Substitutions in a minibinder against a PBS lyase HEAT domain protein

The target is a PBS lyase HEAT domain protein repeat-containing protein from Thermodesulfobacteriota.

Target sequence: MKQDPFGNLTDWGTVLDLFEELGDNGTLSECQPGLVRILRYKGNWRLREEALKRIGEIQNPSDELISQVMTILADDNIYYDVRILAGEALTRILRNIDNDYSDKISMDVRKITEKLRSTPQPPLFENALRHLYSEATHPEVM

Starting sequence of the 66-residue minibinder: NPLDEANARYLRVVREEVEDLAREGNATPIRLRYLMEDLRYLRAMTDDPETLRIIEDLMRMVARMR

In silico complex, binder last:
Amino acid sequence: MKQDPFGNLTDWGTVLDLFEELGDNGTLSECQPGLVRILRYKGNWRLREEALKRIGEIQNPSDELISQVMTILADDNIYYDVRILAGEALTRILRNIDNDYSDKISMDVRKITEKLRSTPQPPLFENALRHLYSEATHPEVM
Amino acid sequence: NPLDEANARYLRVVREEVEDLAREGNATPIRLRYLMEDLRYLRAMTDDPETLRIIEDLMRMVARMR
């Protein structure tokens, strides 16, 4: 089993096809190093957005994956559409994550959303931050 | 040389999105920039004249929506 099956990320059609297949088969959680590499790849907007849309489905997201999604959320050089997707992915991660991890991740998420919300943000991004903050400060029954 | 199957599917997705935005008239500048990046990539992946004509027509459609 390959943890990074995506090959050369400059071959966009092939990467998109494989990503869709792995998502549809429910096997993306086995490819988290590959997902991190896709999220760091700045050459194609569609690859990064498609990855962010499915990351909330990952049952046991790695520290590295979560950290990369938080990096995207906080990067003001990234378009708000992408940062909104990162916020939505983190919200889903917080709802589904194992209790052993949740305190540290919730604290990290709370701190970065407080920082981002301390300055004016576009309405859709502010909505995403508000939902994320609510999830990070009112954890589900654990 | 025509596009391989994966990039042919990719072109079909991009074409549908361009045509949808043209009908709706509600494209944002960021979405148009992204579609142009898709089309530039696909243009680089083929030298087939018919496919290149299709791609270049889509690029002109995107340019007119700005």
């Amino acid at each position: 089993m390959k943890q990074d099956p995506f090959g050369n990320l400059t071959d966009w059609g092939t990467v998109l096809d494989l990503f869709e297949e792995l998502g549809d088969n429910g096997t993306l959680s086995e490819c988290q190093p590959g997902l991190v590499r896709i999220l760091r790849y700045k050459g194609n907007w569609r690859l990064r957005e498609e990855a962010l849309k499915r990351i909330g489905e990952i049952q046991n997201p790695s520290d590295e994956l979560i950290s990369q999604v938080m990096t995207i959320l906080a990067d003001d050089n990234i378009y708000y559409d992408v940062r909104i997707l990162a916020g939505e992915a983190l919200t889903r991660i917080l709802r589904n994550i194992d209790n052993d991890y949740s305190d540290k991740i919730s604290m990290d998420v709370r701190k970065i959303t407080e920082k981002l919300r301390s300055t004016p943000q576009p309405p859709l991004f502010e909505n995403a931050l508000r939902h994320l903050y609510s999830e990070a400060t009112h954890p589900e029954v654990m | 040389n025509p596009l391989d199957e994966a990039n042919a599917r990719y072109l079909r997705v991009v074409r549908e999105e361009v045509e949808d935005l043209a009908r709706e008239g509600n494209a944002t500048p960021i979405r148009l920039r992204y579609l142009m990046e898709d089309l530039r990539y696909l243009r680089a992946m083929t030298d087939d004249p018919e496919t290149l004509r299709i791609i270049e027509d889509l690029m002109r459609m995107v340019a007119r929506m700005r």

All structures and binding changes described here are computed predictions, not measurements.

The first variant carries D38E and is expected to be a much weaker binder than the starting design, which serves as the initial reference. Asp38, on the binder's second helix, forms a salt bridge with target Arg46 and both hydrogen-bonds to and rests against target Trp45. Glutamate keeps the charge but adds a methylene, which may misplace the carboxylate in these surroundings. The variant has no reliable docked position, so its new contacts are unknown.

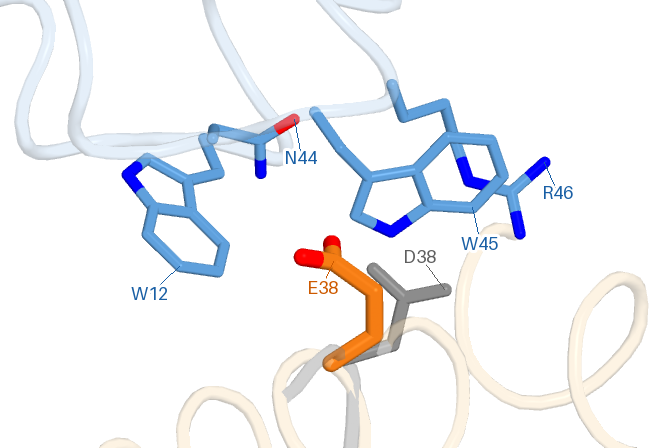
D38E overlaid on the reference pose, with the old side chain gray, the new one orange, and target Trp12, Asn44, Trp45 and Arg46 blue. The close-ups each come from a single predicted structure, whose polar contacts are dashed; the text goes by what most predictions agree on, which may be fewer bonds.

E17A+D38N is predicted to diminish binding sharply. In the reference, Glu17 on the binder's first helix and Asp38 on its second both pair with target Arg46. Neutralizing both leaves that arginine without its acidic partners, a plausible reason why no dependable complex emerges.

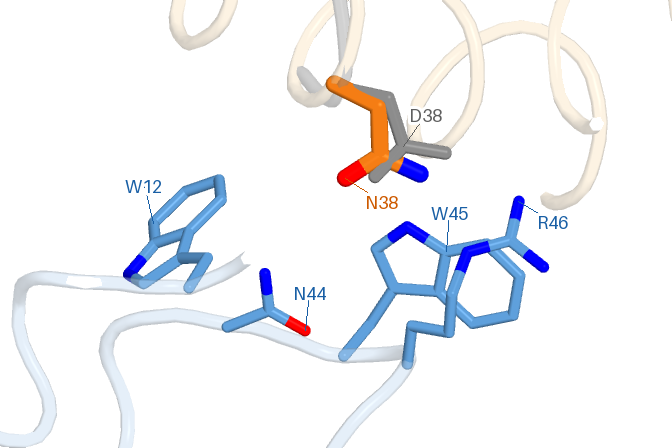
D38N on the reference pose, near target Trp45 and Arg46.

Y41A alone produces a large predicted loss. Binder Tyr41, on the second helix, lies against target Trp12 and hydrogen-bonds to the backbone of Trp12 and Gly13. Alanine offers neither ring nor hydroxyl, and the binder's placement becomes uncertain, suggesting that this tyrosine is an anchor.

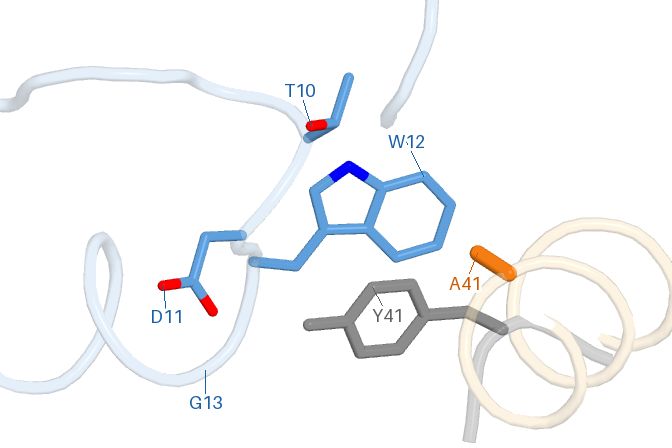
Y41A beside target Asp11, Trp12 and Gly13.

With L35Y+Y41S, predicted binding is reduced. Serine retains a hydroxyl but is probably too short to stand in for binder Tyr41 against target Trp12. Binder Leu35 only grazes target Arg46, and with the docking unresolved, the effect of a tyrosine there cannot be read.

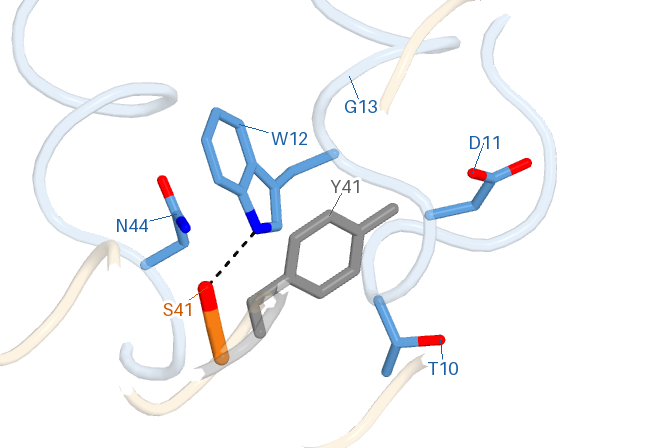
Y41S with target Asp11, Trp12, Gly13 and Asn44.

The modelled interface deteriorates severely with V14W+E37Y. Both original residues are marginal contacts, binder Val14 brushing target Arg46 and binder Glu37 brushing target Trp12 and Trp45. Large aromatic rings may crowd the neighboring interactions, although there is no trustworthy pose to confirm this.

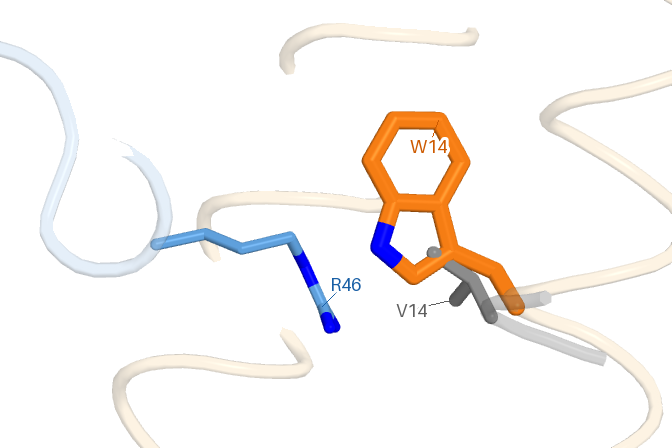
V14W on the reference pose, next to target Arg46.

R9L+Y41E is expected to make a far weaker binder. Leucine cannot keep the salt bridge from binder Arg9, on the first helix, to target Asp17. Glutamate at binder position 41 replaces the ring against target Trp12 with a negative charge near target Asp11. Either change could explain the lack of a defined binding mode.

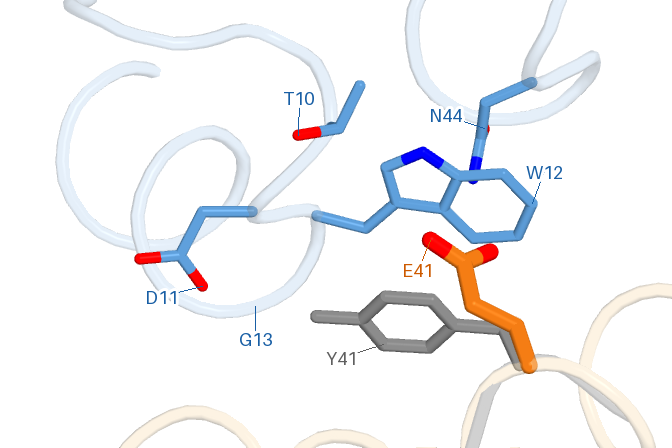
Y41E on the reference pose, by target Asp11, Trp12 and Gly13.

For N7T+R31K, predicted binding is greatly reduced. Binder Asn7 hydrogen-bonds to the backbone of target Gly13, and binder Arg31 pairs with target Glu49. The replacements preserve polarity and charge, yet the complex is poorly defined, so reach or hydrogen-bond geometry may matter at one or both sites.

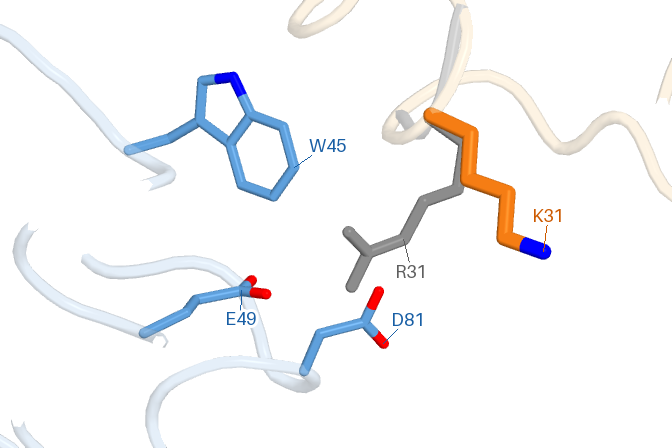
R31K on the reference pose, among target Trp45, Glu49 and Asp81.

Y34G+D38E is predicted to boost binding greatly and becomes the reference. Binder Tyr34, on the second helix, lies against target Trp45 and Tyr79 and makes a backbone hydrogen bond to Trp45, whereas glycine hardly reaches that tryptophan. The new Glu38 presses against target Trp45 and Arg46 and keeps the salt bridge to the latter. On the first helix, binder Ala6 loses its packing with target Gly13, Asn7 its hydrogen bond to that glycine, and Tyr10 its packing with target Arg46.

Since D38E alone is strongly unfavorable, its effect may depend on its neighbor one helical turn away. Removing the bulky tyrosine could let the helix settle where the longer glutamate fits. Y34G is not examined alone, however, so its independent contribution is unknown.

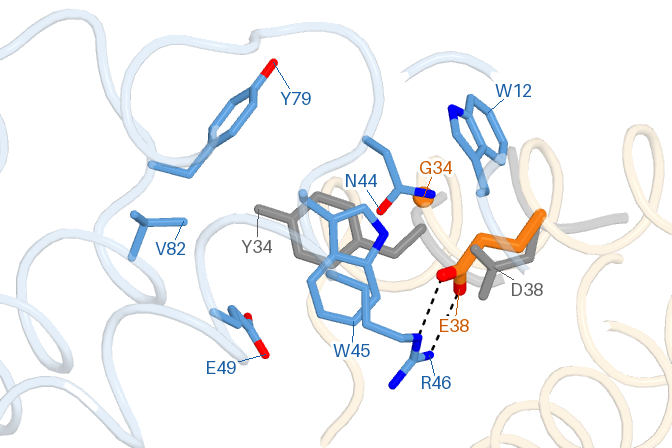
Y34G+D38E with target Trp45, Arg46, Glu49 and Tyr79.

Adding A6Q+I30Y to this reference brings a large predicted loss. Binder Ala6 sits against target Asp17, and binder Ile30 against target Tyr79. Both replacements are larger and may not fit these close contacts, though the variant cannot be placed with confidence.

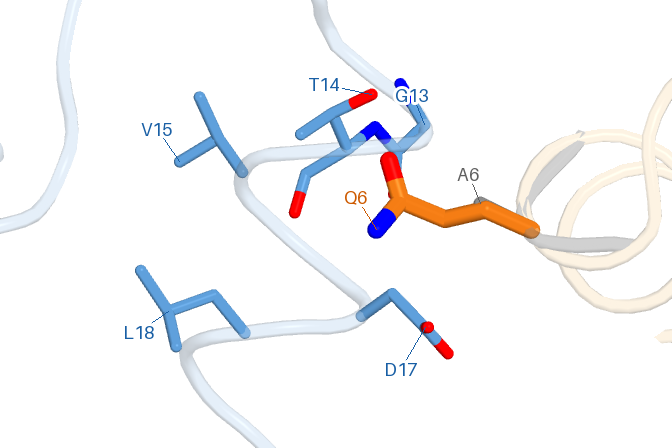
A6Q on the reference pose, near target Gly13, Thr14 and Asp17.

The L35F+E38K variant is expected to be a much weaker binder. Lysine puts a positive charge where binder Glu38 pairs with target Arg46, probably turning attraction into repulsion. Phenylalanine also adds bulk where binder Leu35 now meets target Trp45. No credible docking results, and the two effects cannot be separated.

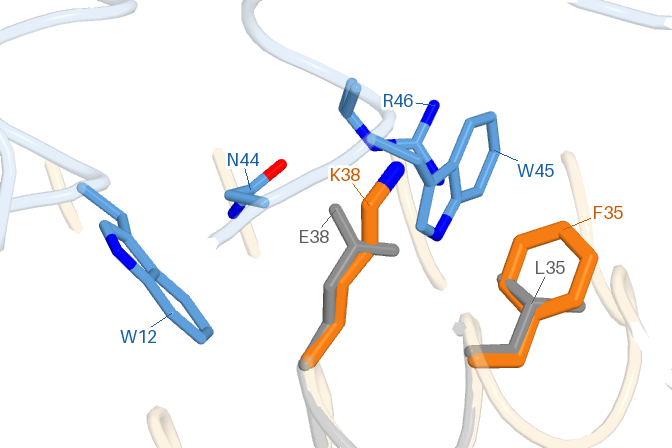
L35F+E38K on the reference pose, facing target Trp45 and Arg46.

With E17D the modelled interface improves, and the substitution is carried forward. The shorter acid on the binder's first helix retains the salt bridge to target Arg46, perhaps holding it with less side-chain flexibility. Binder Arg31 meanwhile loses its salt bridges to target Glu49 and Asp81, so the contacts alone do not explain the gain.

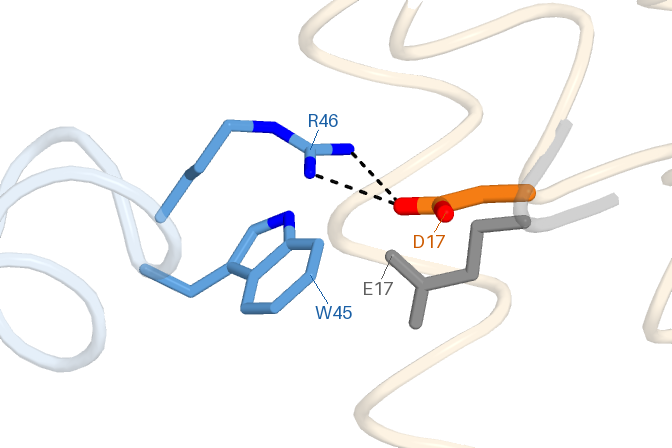
E17D beside target Trp45 and Arg46.

N7K+V14E is predicted to diminish binding substantially. Binder Asn7 and Val14 make only glancing contact with target Gly13 and Arg46, respectively. Another acid near that arginine might seem attractive, but it could repel the binder's Asp17 and Glu38. The pose is unresolved and the cause remains unclear.

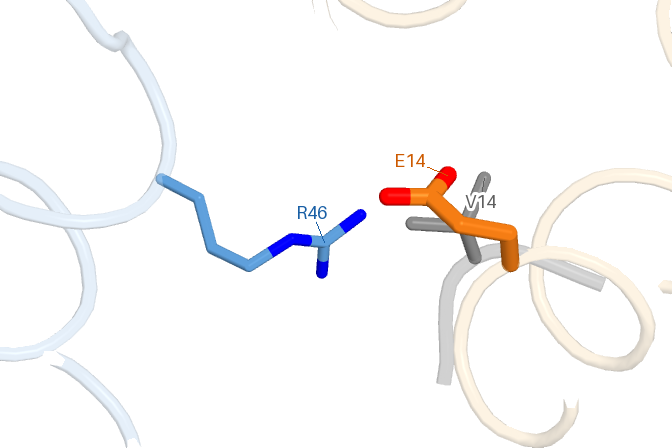
V14E on the reference pose, alongside target Arg46.

A large predicted loss follows R31L+E38Q. Binder Arg31 and Glu38 both lean on target Trp45, and Glu38 also hydrogen-bonds to it while pairing with target Arg46. Glutamine has a similar shape but cannot form that salt bridge. The missing charge may underlie the uncertain docking, although the leucine could contribute.

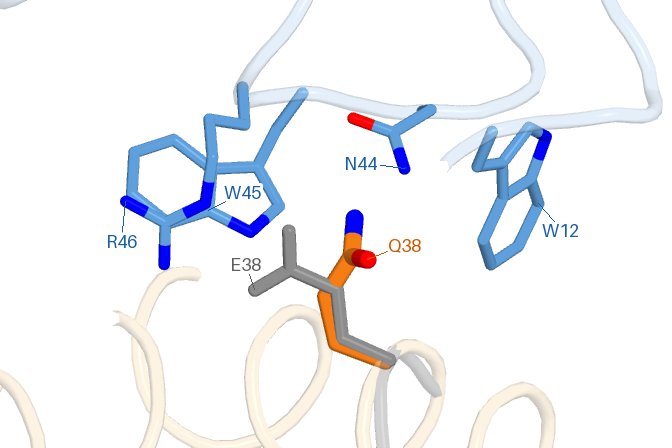
E38Q on the reference pose, with target Asn44, Trp45 and Arg46.

Under Y10F+E38Y, the modelled interface deteriorates sharply. Binder Tyr10, on the first helix, nestles against target Trp12, Gly13 and Leu16 and hydrogen-bonds to target Asn44. Phenylalanine keeps the ring without the hydroxyl, while tyrosine at binder position 38 removes an acid facing target Arg46. Both polar interactions are presumably lost, and no clear binding mode remains.

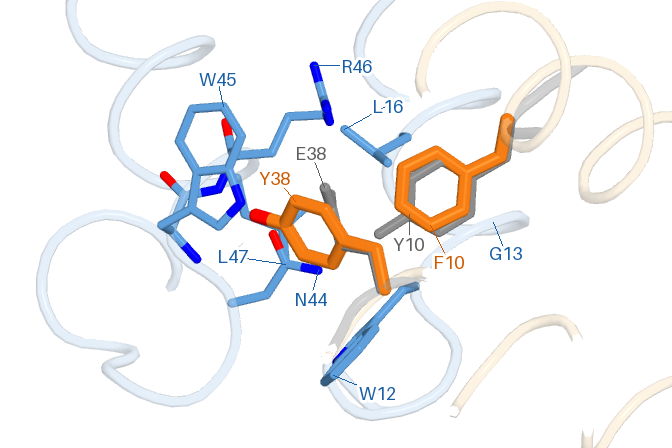
Y10F+E38Y on the reference pose, among target Trp12, Leu16, Asn44, Trp45 and Arg46.

D20R+I30V gives a predicted gain and becomes the reference. Valine at binder position 30 maintains the contact with target Tyr79 using a smaller branched side chain, and binder Arg31 regains its salt bridge to target Glu49. Binder position 20 makes no persistent target contact as either aspartate or arginine, so any effect is probably indirect, perhaps through overall charge. Neither substitution can be credited alone.

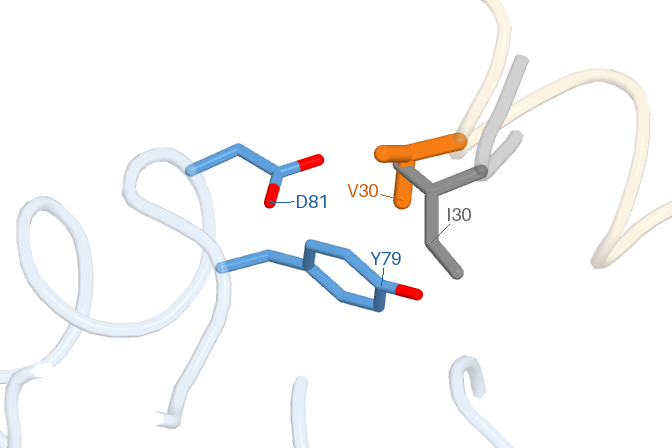
I30V next to target Tyr79 and Asp81.

Predicted binding is greatly reduced by Y10E+V30R. Charged side chains replace the ring of binder Tyr10, which covers target Trp12, Gly13 and Leu16, and binder Val30, which touches target Tyr79. The variant has no reliable placement, probably because it gives up nonpolar packing.

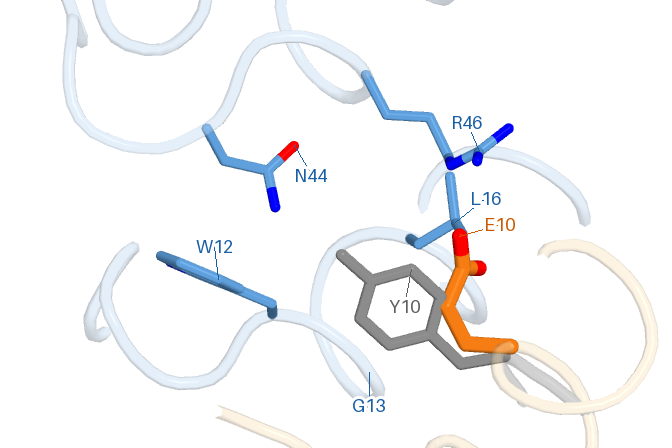
Y10E on the reference pose, near target Trp12, Gly13, Leu16 and Asn44.

The best design overall carries E17D+D20R+I30V+Y34G+D38E. It is expected to be a much stronger binder than the starting design, and its interface is modelled with confidence.

Final sequence: NPLDEANARYLRVVREDVERLAREGNATPVRLRGLMEELRYLRAMTDDPETLRIIEDLMRMVARMR

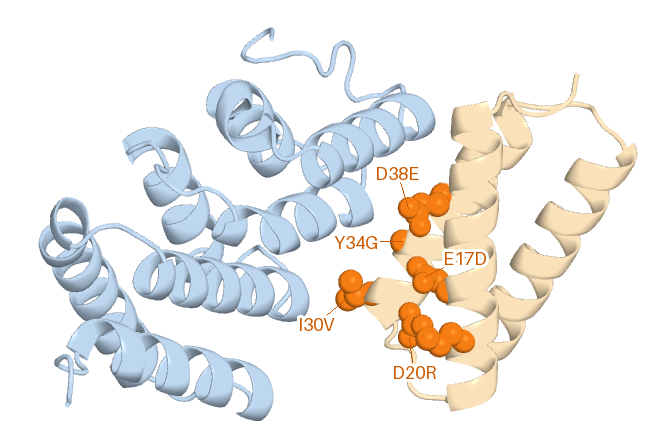
The final complex, with the target pale blue, the binder pale orange and side chains that differ from the start as orange spheres.

The predictions favor a binder that presents two acids to target Arg46: aspartate at position 17 and glutamate at 38, which also engages target Trp45. That glutamate is favored alongside glycine at 34, but not with the original tyrosine there. Tyrosines at binder positions 10 and 41 suit the surface around target Trp12, combining ring packing with hydrogen bonds to target Asn44 and Asp11, respectively. Of the two, only Tyr41 is supported by a single substitution. Binder Arg9 complements target Asp17, and binder Arg31 complements target Glu49 and Asp81. Compact nonpolar side chains complete the interface, with binder Ala6, Val13 and Val30 against target Asp17, Arg46 and Tyr79, respectively.

The predictions disfavor neutralizing or reversing the charge at binder position 38, replacing Tyr10, Tyr41, Arg9 or Arg31, and introducing larger or charged side chains at positions 6, 14 and 30. Most of these cautions come from paired substitutions, so they apply more firmly to the combinations than to any one position.